# Mutating a minibinder against an Aeromonas integrase

The target is an integrase from Aeromonas, possibly a single domain of it.

Target sequence: MSKINEGFVKRNQNSWVAVYLDYRVAYSENRFGAMAEHLANRALTRLKSGTYDPDREDMMLRHSWPMRDAIVPLGISIGQLRHWMLTGTIEGKPITPPRRDTKGVDRISGCELIMAMERLTIARAK

Starting binder: MSVEEAIREYKELLEELRGEYGDDPDFVDEAYDEFIERNAPKLSPEDIIEVLPVMIDMGESVLEEMEEEEEEQQ

Folding the sequences together gives this model.
């Protein structure tokens, strides 16, 4: 059974690459740091389901999220998000909060939001 | 609800409210808030972060079209 037909994520030096059939989608650690592996796995899921759209992904990653909108995918209240960002604690657990976007006091980059969602999902799943 | 279905439904909502509101650009914010209230529970969090930026871009494009049409009528 070919791994390319099942899809996989591999690391190439300073990049993480999602491989599925003839698709190759790479995320540089220089640009994305620790998120590069997560983004590659996310892209692989979209490639396998036929829903990968590079323009939508670019919009998602470049978007600067007002906190009032970021709470929607996070599934928390605005008060919880503010407390989390201030104290580094949410639901009684020390979990790395999203960092503020340099473009505004009450904004979070798409990349930081994705990581925050992942950290919460892991913590809640135990 | 799929990401593609959500985007299509939002486009339809924008068109509907634009027809109702005419020249009043407030319909864009109203469409966004109504869509979130009605449909966010139907989407996974991973899909929401993909959908909302597209919705915002669509609303901005509609407002730009309205401004261009207004200028052309002068």

All structures and binding outcomes here come from computed models of the complex, not from measurements.

## p.Ile49Leu, p.Glu50Asp, p.Leu52Met

What do three conservative mutations in binder helix 3 do? The variant ranks higher than the start and becomes the template, the design that further mutations build on. Leu49 trades target Met60 for Leu113 within a hydrophobic patch, and the shorter Asp50 loses its salt bridge to target Arg56. Flexible Met52 keeps target Trp65 and adds Asp69 and Val72, which may help, though no mutation is isolated.

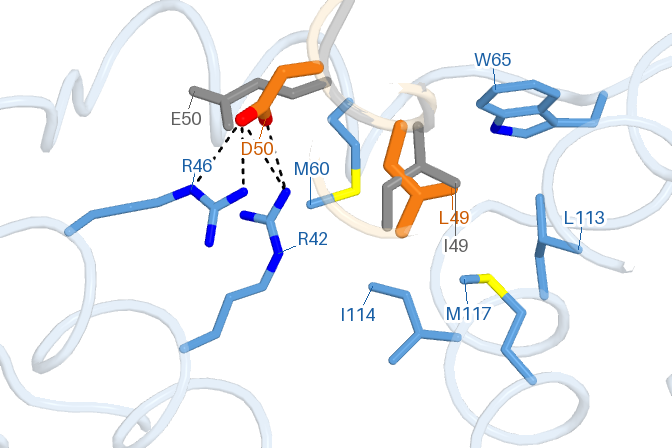
p.Ile49Leu and p.Glu50Asp, old side chains gray and new orange, with target Arg42, Arg46, Trp65 and Leu113 in blue. The close-ups each come from a single predicted structure, whose polar contacts are dashed; the description keeps to bonds found in a majority of the models.

## p.Glu46Met, p.Asp57Met, p.Gln73Asn

Suppose two helix 3 acids become methionine, and Gln73 becomes asparagine? Predicted affinity rises, and all three are carried forward. Glu46 formed a salt bridge with target Arg42; Met46 lies against that arginine and target Met60, Ile114 and Met117. Met57 settles against target Met59, which aspartate only grazed, while Asn73 has no steady partner. Nonpolar side chains probably suit these greasy surfaces better.

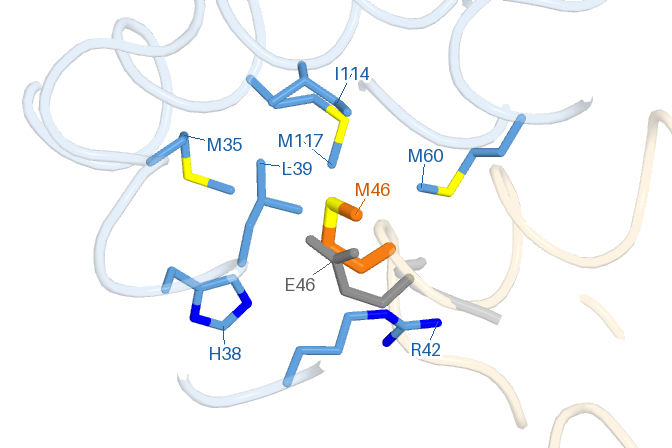
p.Glu46Met with target Arg42, Met60, Ile114 and Met117.

## p.Pro25Arg, p.Pro45Gly, p.Ile48Thr

What if prolines in helices 2 and 3 are replaced, along with Ile48? The variant scores far below the template. Thr48 still meets target Val72 and Pro73, but brings a hydroxyl to a nonpolar surface. Binder Met46 also loses target Met60 and Ile114, so poorer hydrophobic packing may contribute.

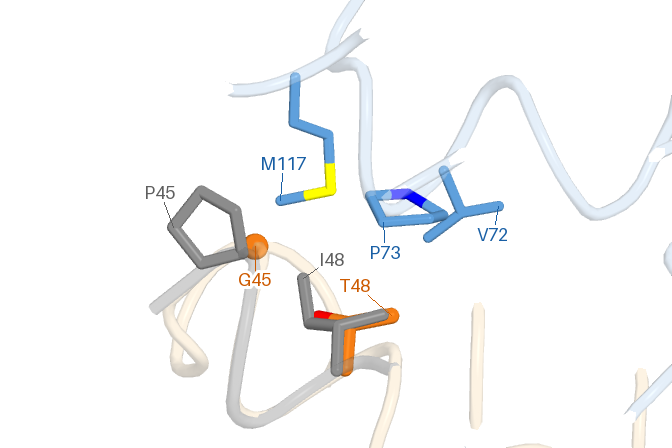
p.Ile48Thr and p.Pro45Gly with target Val72, Pro73 and Met117.

## p.Val3Thr, p.Ala40Ser, p.Val54Pro

How does one mutation in each helix fare? Predicted binding is greatly reduced. Thr3 gains a hydrogen bond to target Arg56, but binder Asp50 stops resting against that residue, and Ser40 loses alanine's faint contact with target Val72. Pro54 still touches target Arg56, yet lacks a backbone amide hydrogen and may strain helix 3.

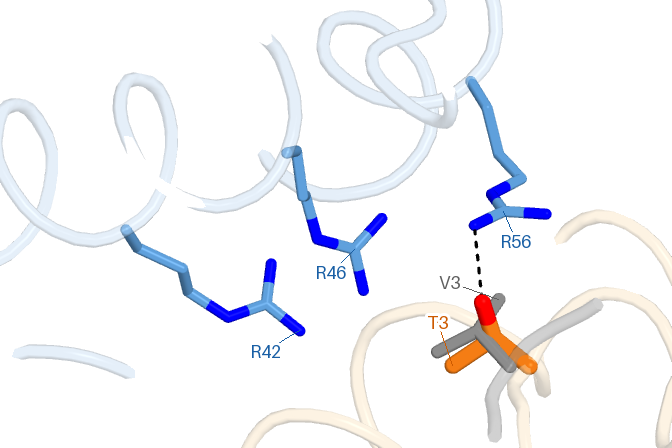
p.Val3Thr with target Arg42, Arg46 and Arg56.

## p.Glu4Asp, p.Asp50Tyr, p.Met52Ile

What follows from shortening a helix 1 acid while placing tyrosine and isoleucine in helix 3? Predicted affinity falls sharply. Asp4 loses the salt bridge to target Arg56, and neutral Tyr50 cannot replace those the template's Asp50 makes with target Arg42 and Arg56. Ile52 loses target Asp69. Removing charge partners from this basic surface is a likely cost.

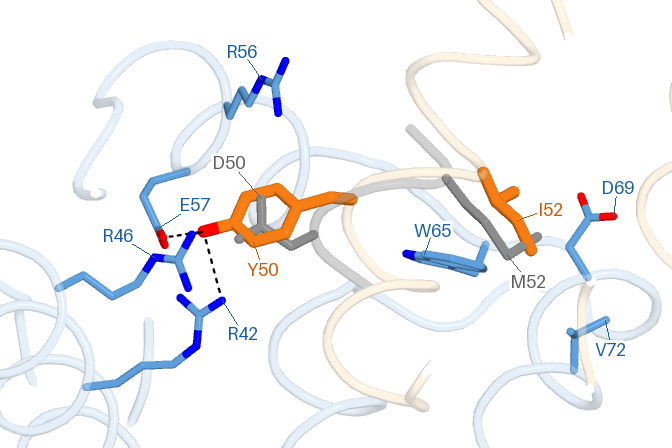
p.Asp50Tyr and p.Met52Ile with target Arg42, Arg56, Trp65 and Asp69.

## p.Ile36Ala, p.Asp47Ser, p.Ile48Met

And alanine in helix 2, with serine and methionine in helix 3? This ranks far lower, and no reliable placement on the target emerges. In the template, both isoleucines cover target Val72, and Asp47 pairs with target Arg42 and Arg46. Lost packing, lost charge or both could be responsible.

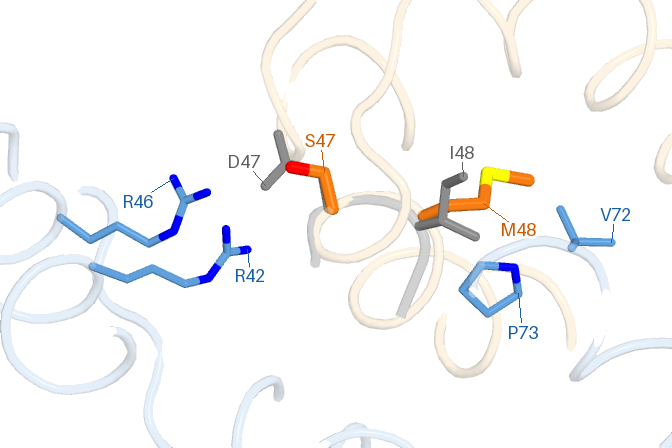
p.Ile48Met and p.Asp47Ser laid onto the template's pose, with target Arg42, Arg46, Val72 and Pro73.

## p.Pro25Arg

What does this helix 2 mutation do alone? It scores below the template. Neither proline nor arginine steadily touches the target, so direct contacts do not explain it. Elsewhere, binder Ile7 loses target Arg56 and binder Met46 loses target Met60, suggesting an indirect shift.

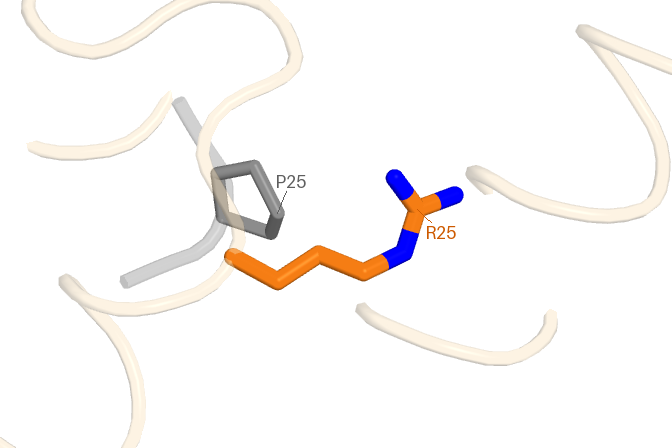
p.Pro25Arg, with no target residue near enough to draw.

## p.Pro45Gly

What about glycine alone at the start of helix 3? Predicted affinity is lower. Both residues merely brush target Pro73 and Met117. Proline's rigid ring may help set up the helix, whereas glycine loosens the backbone.

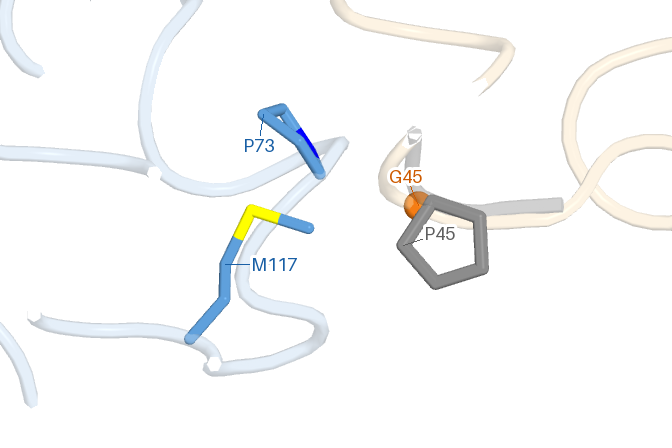
p.Pro45Gly with target Pro73 and Met117.

## p.Val54Ala

Does trimming Val54 in helix 3 matter? The variant ranks far lower. Alanine still touches target Arg56, so the pattern of contacts offers no explanation. Valine's branched side chain may fit the arginine's hydrocarbon stem in a way that neither alanine nor proline reproduces.

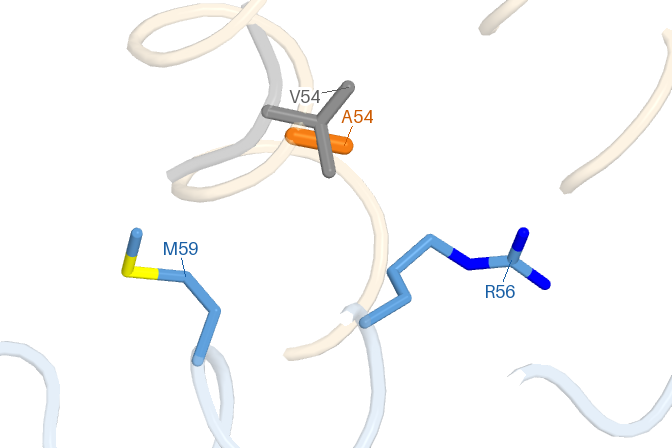
p.Val54Ala with target Arg56 and Met59.

## p.Glu4Asp, p.Ala40Gln, p.Leu49Arg

How does arginine in helix 3 fare alongside mutations in the other two helices? Predicted binding is much reduced, and the binder's position becomes uncertain. The template's Leu49 nestles among target Met60, Trp65, Pro73, Leu113 and Met117, where burying a charge is probably costly. Shortening binder Glu4 may also weaken its pairing with target Arg56.

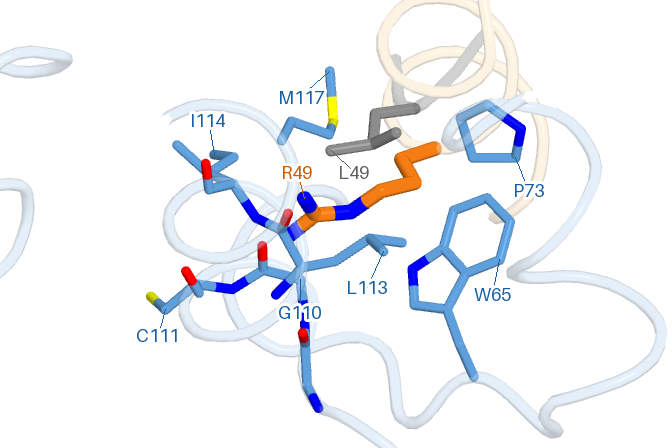
p.Leu49Arg laid onto the template's pose, with target Trp65, Pro73, Leu113 and Met117.

## p.Val3Thr, p.Ile56Tyr, p.Met57Val

What happens with threonine in helix 1, plus tyrosine and valine in helix 3? The design ranks lower. Tyr56 meets target His63 more fully than isoleucine did, and Val57 keeps target Met59. Thr3 again hydrogen-bonds to target Arg56, but binder Glu4 and Ile7 let go of that arginine, which may outweigh the gains.

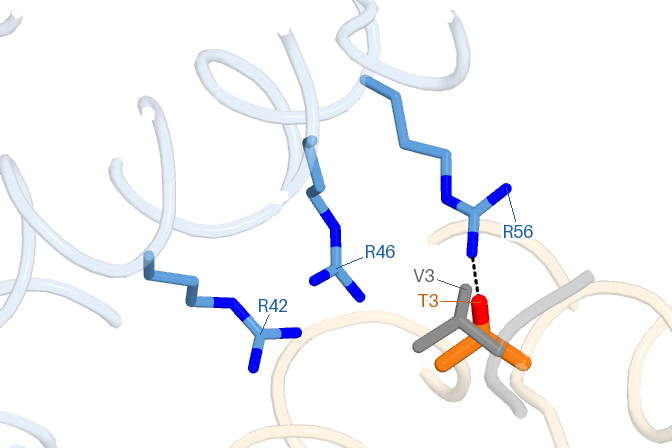
p.Val3Thr with target Arg42, Arg46 and Arg56.

## p.Glu4Ser, p.Ile48Val, p.Leu49Gln

Suppose binder Leu49 becomes glutamine while Glu4 and Ile48 shrink? Predicted affinity falls steeply, leaving no trustworthy model of the complex. Glutamine, like arginine, probably suits the hydrophobic patch poorly. However, Ser4 also removes a charge partner for target Arg56, and Val48 offers less bulk to target Val72 and Pro73.

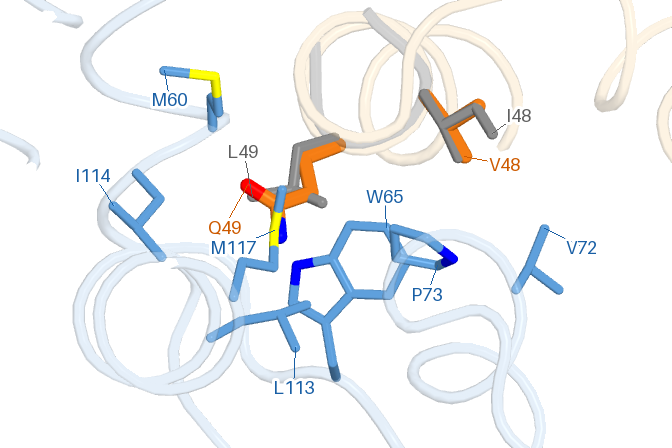
p.Leu49Gln and p.Ile48Val laid onto the template's pose, with target Trp65, Val72, Pro73 and Leu113.

## p.Ile56Lys

What does lysine do at position 56 of helix 3? It scores above the template and is carried forward. Isoleucine only skimmed target His63, whereas Lys56 lies against it. Its long hydrocarbon stem plausibly reaches the ring while leaving the charge in water.

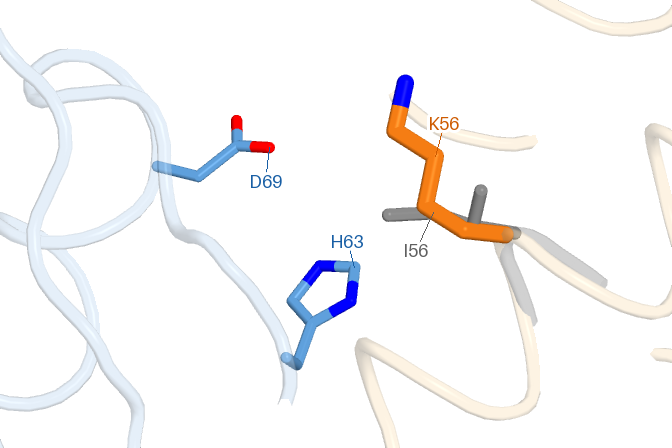
p.Ile56Lys with target His63 and Asp69.

## p.Pro45Gly with Lys56 present

Does the new template respond differently to glycine at position 45? This time the variant ranks far lower. The light contacts with target Pro73 and Met117 persist, but binder Tyr32 loses its hydrogen bond to target Asp69, and binder Lys56 leaves target His63. Such distant losses fit a structural role for proline.

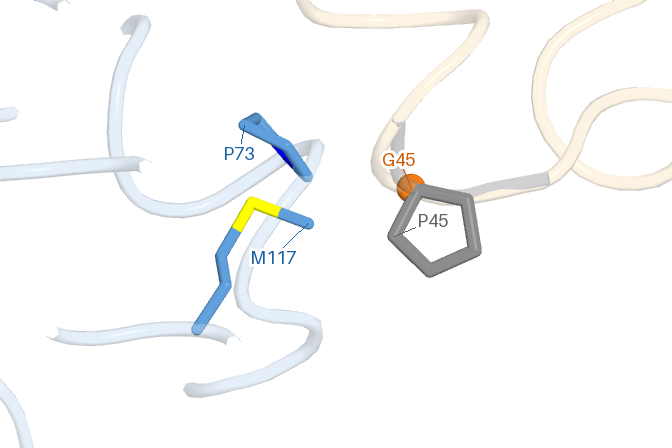
p.Pro45Gly with target Pro73 and Met117.

## p.Asp29Thr, p.Ile48Thr, p.Pro53Ala

What of threonines in helices 2 and 3, with alanine replacing Pro53? Predicted binding is reduced. Thr48 loses target Val72, and Ala53 gives up target His63 and Trp65 while gaining Met60. Binder position 29 has no steady partner either way. Although proline often disturbs helices, here its ring may fit the target's aromatic side chains.

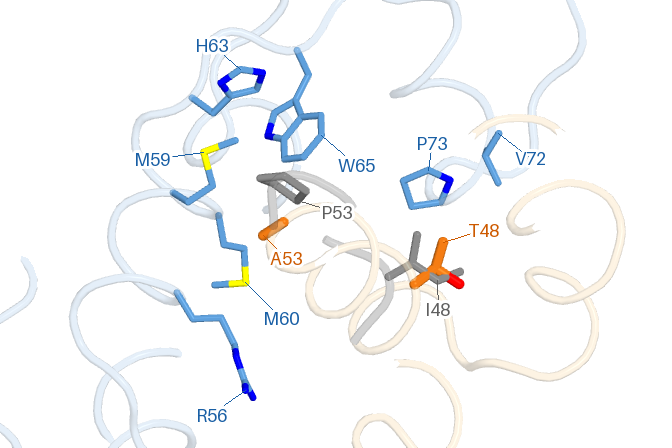
p.Pro53Ala and p.Ile48Thr with target Met59, His63, Trp65 and Val72.

## p.Ser44Pro, p.Pro45Gly, p.Val54Ala

What if proline moves into the loop before helix 3, leaving glycine behind, and Val54 becomes alanine? The result scores far below the template, with no dependable binding arrangement. Ser44 had no steady target contact. The other two mutations each lowered predicted affinity alone, so the effect of Pro44 is unknown.

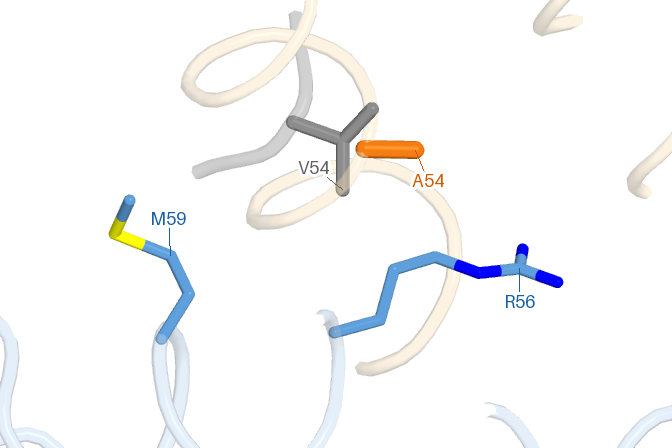
p.Val54Ala laid onto the template's pose, with target Arg56 and Met59.

## p.Glu4Met, p.Pro45Leu, p.Met46Tyr

How do methionine in helix 1 and leucine and tyrosine in helix 3 fare? Predicted affinity is far lower, and the binder cannot be placed with confidence. Met4 cannot form glutamate's salt bridges with target Arg46 and Arg56, Leu45 lacks proline's rigidity, and Tyr46 may crowd the site beside target Arg42. Any of these could contribute.

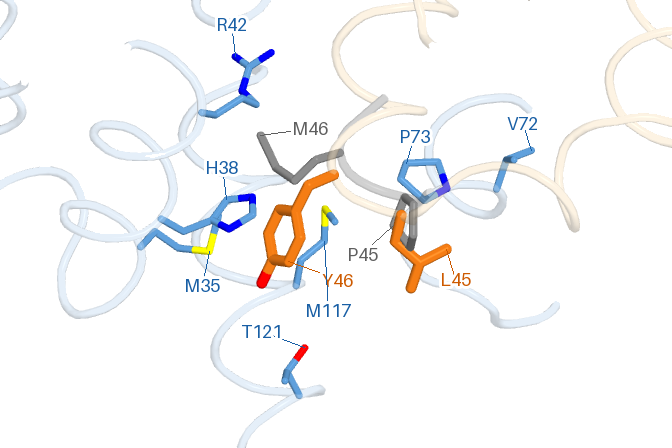
p.Met46Tyr and p.Pro45Leu laid onto the template's pose, with target His38, Arg42, Pro73 and Met117.

## The mutations carried forward

The best design combines p.Glu46Met, p.Ile49Leu, p.Glu50Asp, p.Leu52Met, p.Ile56Lys, p.Asp57Met and p.Gln73Asn. It ranks far higher than the start, with a confidently predicted interface.

Final binder: MSVEEAIREYKELLEELRGEYGDDPDFVDEAYDEFIERNAPKLSPMDILDVMPVMKMMGESVLEEMEEEEEENQ

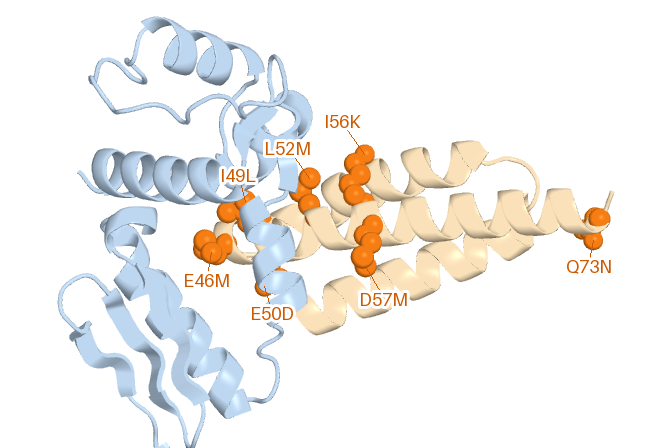
The final complex, target pale blue and binder pale orange, with side chains that differ from the start as orange spheres.

So what does this target want? The predictions favor nonpolar binder residues over its hydrophobic patch: Leu49 among target Trp65, Pro73 and Leu113, Met46 against target Met60 and Ile114, and Ile36, Ile48 and Met52 over target Val72. Alongside, binder Pro53 and Met57 cover target Met59, binder Lys56 reaches target His63, and binder Tyr32 hydrogen-bonds to target Asp69.

Opposite target Arg42, Arg46 and Arg56, they favor acids at binder positions 4, 47 and 50, with binder Ile7 and Val54 against target Arg56.

Single mutations argue against shrinking binder Val54, putting glycine at 45 or putting arginine at 25. Less certainly, since the mutations came in groups, the predictions also disfavor polar side chains at binder positions 48 and 49 and the loss of those acids.